Side-chain replacements in a nanobody against a UV DNA damage repair endonuclease

The starting design is a nanobody (VHH) modelled against a UV DNA damage repair endonuclease from Sphingomonadales, whose sequence here may represent a single domain.

Target sequence: MNTTIRAEAADAASFWNDHAVVLRREAADGVFHGFDSLHAGTFADMVRMVARMPEDERATLVIEKSGDRQYSPAEILSLARRIDFPA

Starting nanobody: EVQLVESGGGLVQPGGSLRLSCAASGFTIDEYDVIHWVRRAPGKGEELVARLILFSGSTYYADSVKGRFTISADISKNTAYLQMNSLRVEDTAVYYCARNRLQAGFFLLGEIIYHWGQGTLVTVSS

Numbering is sequential along each chain and follows no antibody scheme, and residues belong to the binder unless marked as the target's. CDR3 lies along a target strand, where Q103 makes backbone hydrogen bonds with target L38 and A40, and L102 rests against target V21, S37, L38 and A40. In CDR2, F55 covers target H19, A40 and G41, while S56 and S58 reach target S66 and E64. Framework residues V38, L48 and W116 gather around target F32. All structures and outcomes described here come from computation, and none from experiment.

1. R51->Y lowers predicted affinity relative to the starting design. R51, in CDR2, lies at the edge of contact with target L23, F35 and S37. The tyrosine design cannot be placed reliably on the target, so its contacts offer no explanation, and arginine stays.

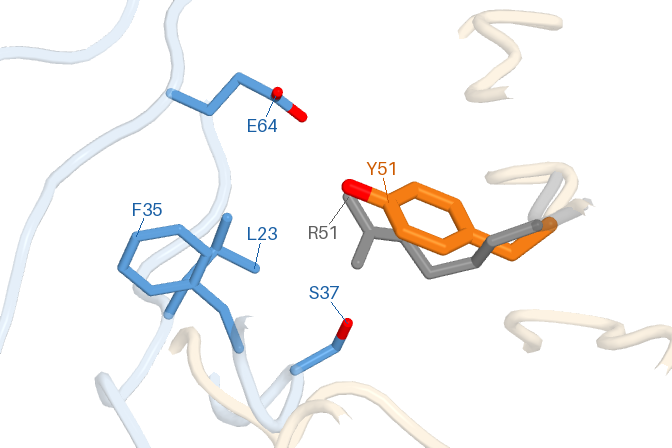
R51->Y, laid onto the earlier pose near target L23, F35, S37 and E64, with the old side chain gray, the new one orange and target residues blue. Throughout, dashed lines are the polar contacts of just the one model drawn; the text follows the consensus of the predictions, so the two can differ.

2. For L108->P, the computed result is a gain in binding over the running best. L108, in CDR3, leans on target H39. The proline shows no persistent contact in this model, but L102 now reaches that histidine. Proline restricts the backbone and may hold the loop in a shape that suits the target strand. The replacement is carried forward.

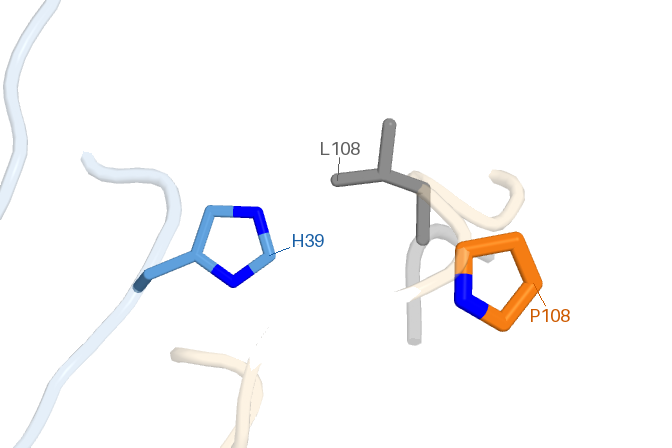
L108->P beside target H39.

3. The affinity of the F107->G design is estimated to be higher than that of the running best. F107, in CDR3, has no lasting contact with the target, and glycine only grazes target H39 and M49. Elsewhere, G105 gains a backbone hydrogen bond with target A40, and L48 and Y60 come against target F35. Exchanging an idle ring for a flexible residue plausibly lets the loop settle closer. G107 joins P108 in the running best.

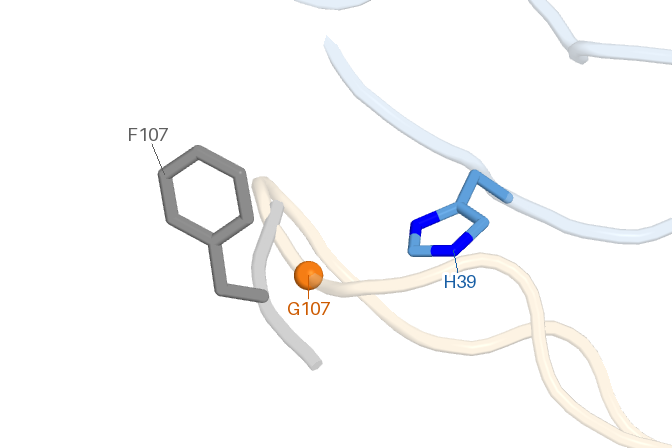
F107->G beside target H39.

4. When G105->P is introduced, predicted binding is greatly weakened. The backbone of G105, in CDR3, hydrogen-bonds to target H39 and A40, whereas proline merely brushes these residues and the nearby helix. The hydrogen bonds from P108 to target H39 and from R51 to target F35 also disappear. Proline lacks an amide hydrogen and cannot adopt many glycine conformations, either of which could disrupt the pairing.

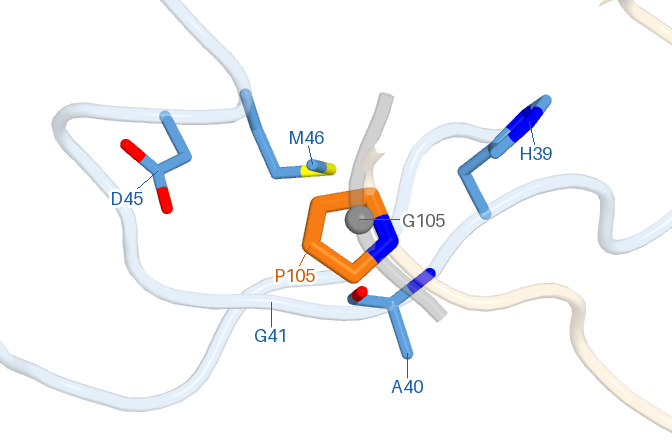
G105->P among target H39, A40, G41, D45 and M46.

5. The S56->K design is predicted to bind much more weakly than the running best. S56, in CDR2, touches target S66 and hydrogen-bonds to it through the backbone. Although the acidic target E64 is close by, the lysine design has no dependable pose. A charged group may be poorly accommodated beside target V21, but that is an inference.

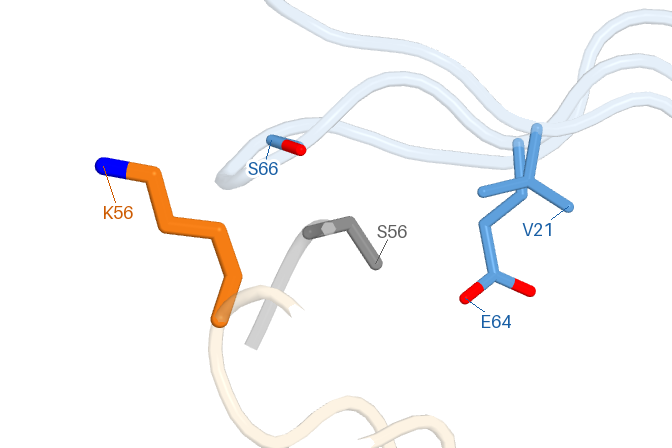
S56->K near target V21, E64 and S66.

6. L102->I sends predicted affinity sharply down. L102, in CDR3, contacts target V21 and the strand from target S37 to A40. Isoleucine keeps most of this but loses target H39, while L48 and Y60 leave target F35. The two side chains are isomers, so the site appears sensitive to shape, with branching next to the backbone fitting less well.

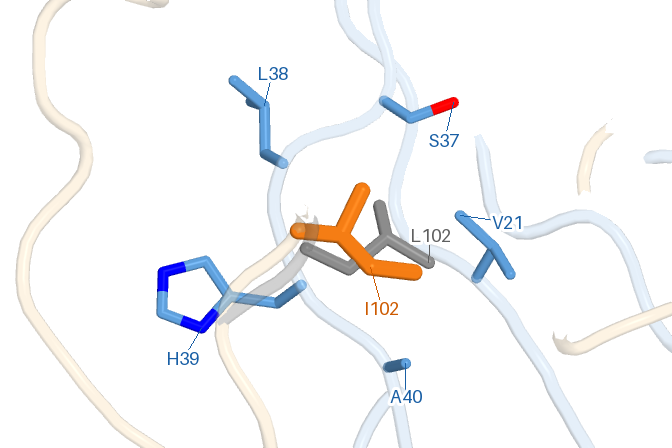
L102->I against target V21, S37, L38, H39 and A40.

7. For G105->V, the computed result is a large loss of binding relative to the running best. No reliable pose emerges to show what becomes of the glycine's hydrogen bonds to target H39 and A40. Valine, unlike proline, retains an amide hydrogen, which suggests that the position also depends on glycine's small size or backbone freedom.

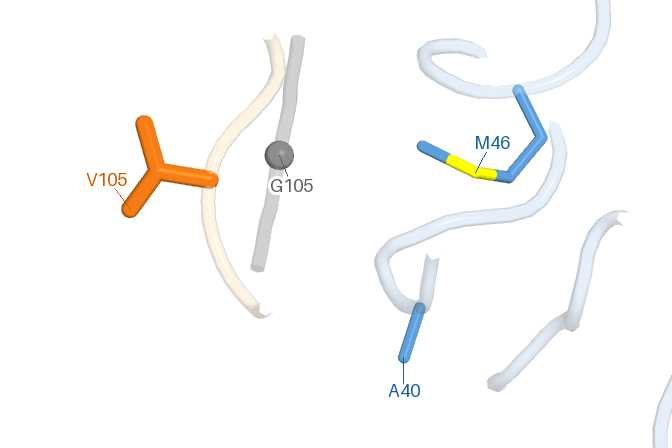
G105->V near target A40 and M46.

8. The affinity of the I53->H + F55->H design is estimated to be far below that of the running best. In CDR2, I53 lightly touches target V21, L23, S37 and E64, while F55 lies across target H19, A20, V21, A40 and G41. The more polar histidines may suit this surface poorly, but the design's placement is uncertain and the two effects cannot be separated.

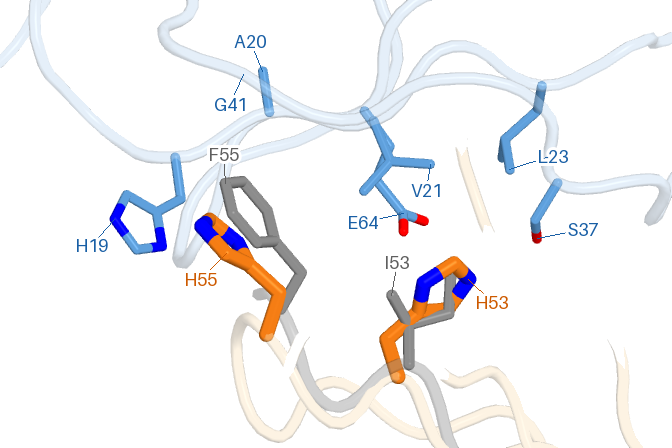
I53->H + F55->H, laid onto the earlier pose near target H19, A20, V21, L23, S37, G41 and E64.

9. When L109->N is introduced, predicted binding is essentially unchanged. L109, in CDR3, sits against target L38, M53, E57 and L61, and asparagine trades that packing for a hydrogen bond to target H39. Elsewhere, R51 gains a salt bridge with target E26, and contacts around target V31, F32 and F35 rearrange. Gains and losses seem to cancel, and the running best keeps leucine.

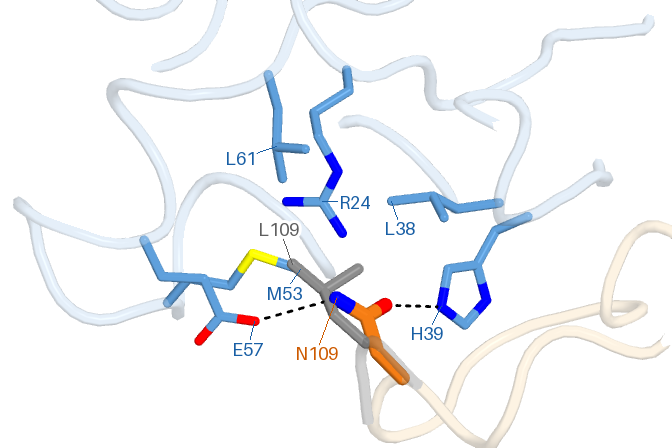
L109->N with target R24, L38, H39, M53, E57 and L61.

10. The S58->K design is expected to bind far more weakly than the running best. S58, in CDR2, hydrogen-bonds to target E64. Lysine could in principle form a salt bridge there, yet the design finds no convincing position on the target. The short reach of serine may matter more than an opposite charge.

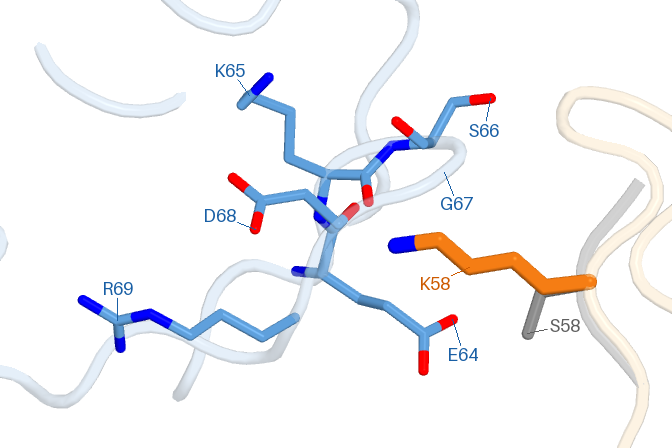
S58->K, laid onto the earlier pose beside target E64 through R69.

11. F55->E lowers predicted affinity steeply. The phenylalanine ring covers target H19, A20, V21, A40 and G41, and the glutamate design cannot be placed with confidence. Most of these target residues are small and nonpolar, so a carboxylate would probably shed water with little compensation while giving up the ring's flat packing surface.

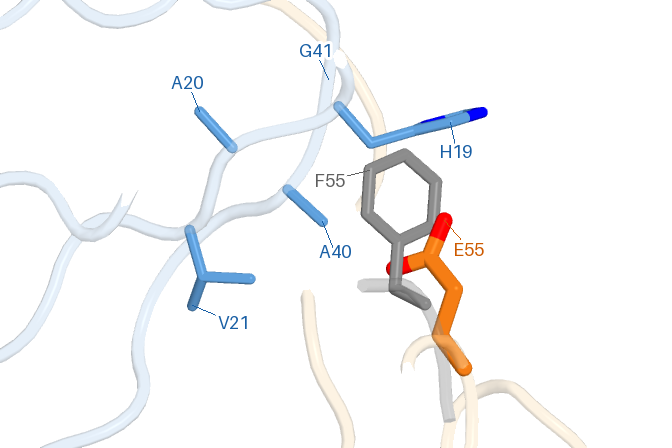
F55->E at target H19, A20, V21, A40 and G41.

12. For L109->F, the modelled result is a loss of binding relative to the running best. The ring keeps leucine's contacts with target L38, M53 and L61, drops target E57, and adds target H39 and M49. However, the P108 backbone loses its hydrogen bond to target H39. The extra bulk may displace the loop at a cost that the new packing does not repay.

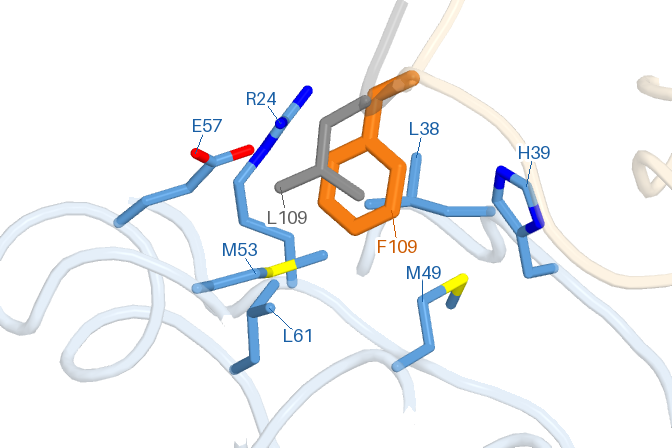
L109->F with target L38, H39, M49, M53, E57 and L61.

13. The affinity of the G105->A + L109->V design is estimated to be much lower than that of the running best. A105 keeps the hydrogen bond to target H39 but loses the one to target A40. V109 touches target L38 and H39 and no longer reaches target M53, E57 or L61, and P108 loses its bond to target H39. The outcome agrees with the earlier sensitivity of G105, although either replacement could contribute.

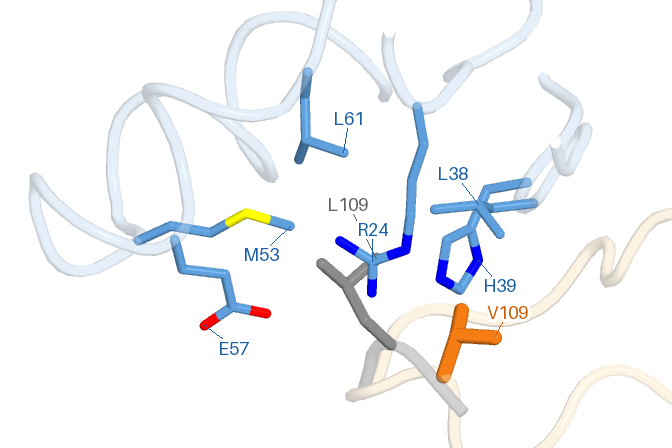
L109->V with target R24, L38, H39, M53, E57 and L61.

14. When Y114->K is introduced, predicted binding stays about level with the running best. Y114, in CDR3, rests on target F32 and hydrogen-bonds to target D36, while lysine lies against target F35 instead. H36 shifts from target F32 to F35, A98 also meets target F35, and contacts with target V31 are lost. This region seems to allow alternative arrangements of similar merit. Tyrosine is retained.

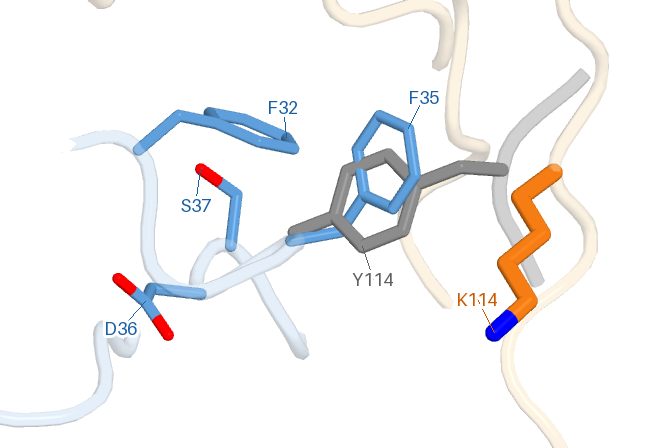
Y114->K near target F32, F35, D36 and S37.

15. The S56->I + F106->P design is predicted to bind much more strongly than the running best. I56 gives up the backbone hydrogen bond to target S66 but spreads across target H19, A20, V21, E64 and S66, extending the nonpolar contact beside F55. In CDR3, P106 meets target M46 and M49, where phenylalanine met target D45, R48 and M49. L48 and Y60 lose touch with target F35. Broader packing and a stiffer loop are both plausible causes, and neither is isolated. Both replacements are carried forward.

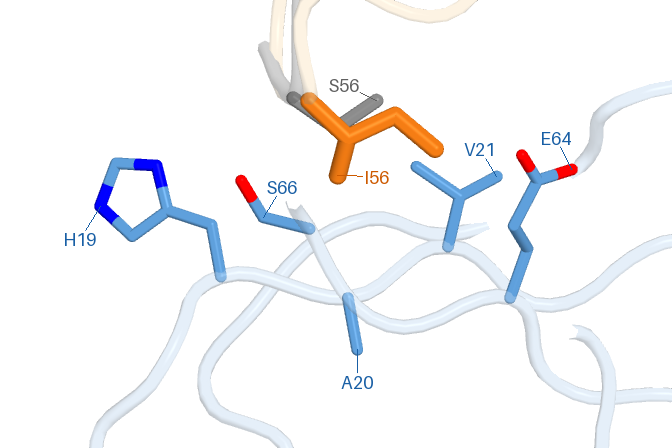
S56->I at target H19, A20, V21, E64 and S66.

16. F55->Y + Q103->P brings predicted affinity below that of the running best. Tyrosine reproduces the contacts of F55. P103 still touches target H39 and pairs with target A40, but the backbone hydrogen bond with target L38 is gone, as expected for a residue without an amide hydrogen. That loss is a plausible cause, though a cost from the tyrosine hydroxyl cannot be excluded.

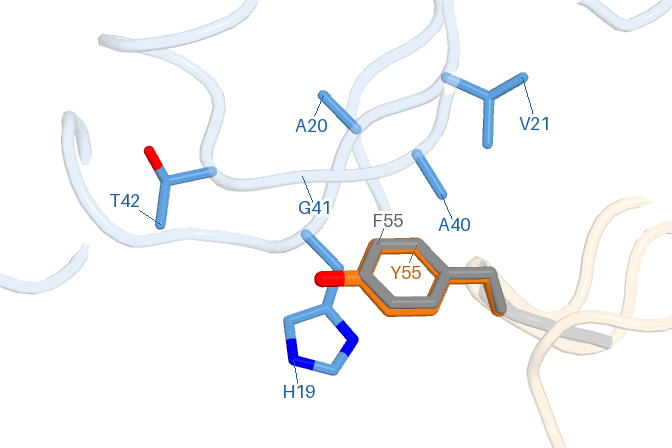
F55->Y at target H19, A20, V21, A40, G41 and T42.

17. For I56->E, the computed result is a loss of binding relative to the running best. Glutamate restores the backbone hydrogen bond to target S66, but it loses target H19 and A20 and puts a negative charge close to target E64. Reduced packing and repulsion probably both count against it, and isoleucine stays.

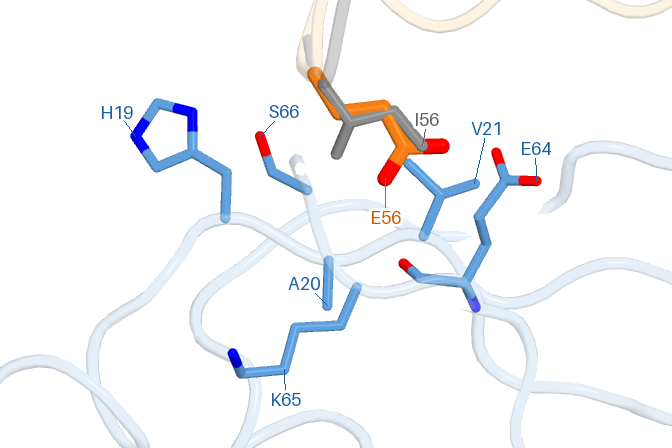
I56->E at target H19, A20, V21, E64, K65 and S66.

The best design of the series is design 15, which carries S56->I + F106->P + F107->G + L108->P. Its interface is modelled with confidence, and its predicted binding is far stronger than that of the starting design.

Final nanobody: EVQLVESGGGLVQPGGSLRLSCAASGFTIDEYDVIHWVRRAPGKGEELVARLILFIGSTYYADSVKGRFTISADISKNTAYLQMNSLRVEDTAVYYCARNRLQAGPGPLGEIIYHWGQGTLVTVSS

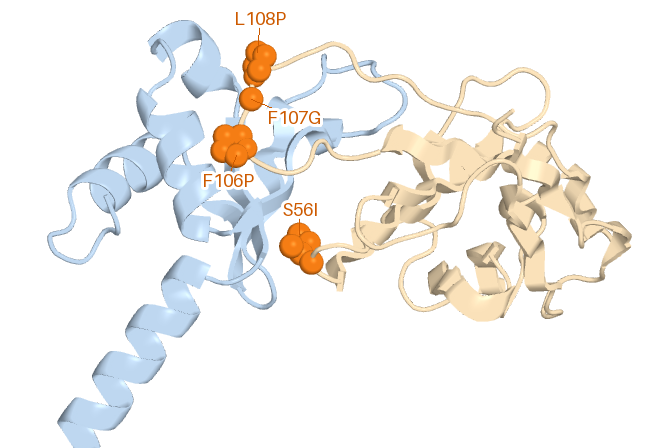
The whole final complex, with the target pale blue, the binder pale orange and the side chains that differ from the start as orange spheres.

The predictions favor a binder whose CDR3 pairs its backbone with the target strand around L38 to A40. That means leucine at 102, a residue at 103 that keeps its amide hydrogen, and glycine at 105, where every design with a side chain fares much worse. Proline, glycine and proline are favored at 106 to 108, probably in part for the loop shape they give. Position 109 accepts leucine or asparagine more readily than phenylalanine, and 114 accepts tyrosine or lysine, near where the framework meets target V31 and F32.

In CDR2, the predictions favor phenylalanine at 55 and isoleucine at 56 over target H19 to V21, serine at 58 for its hydrogen bond to target E64, and arginine over tyrosine at 51. They disfavor glutamate at 55, either charge at 56, lysine at 58 despite the neighboring acid, branching next to the backbone at 102, and replacements that interrupt the backbone hydrogen bonds of CDR3.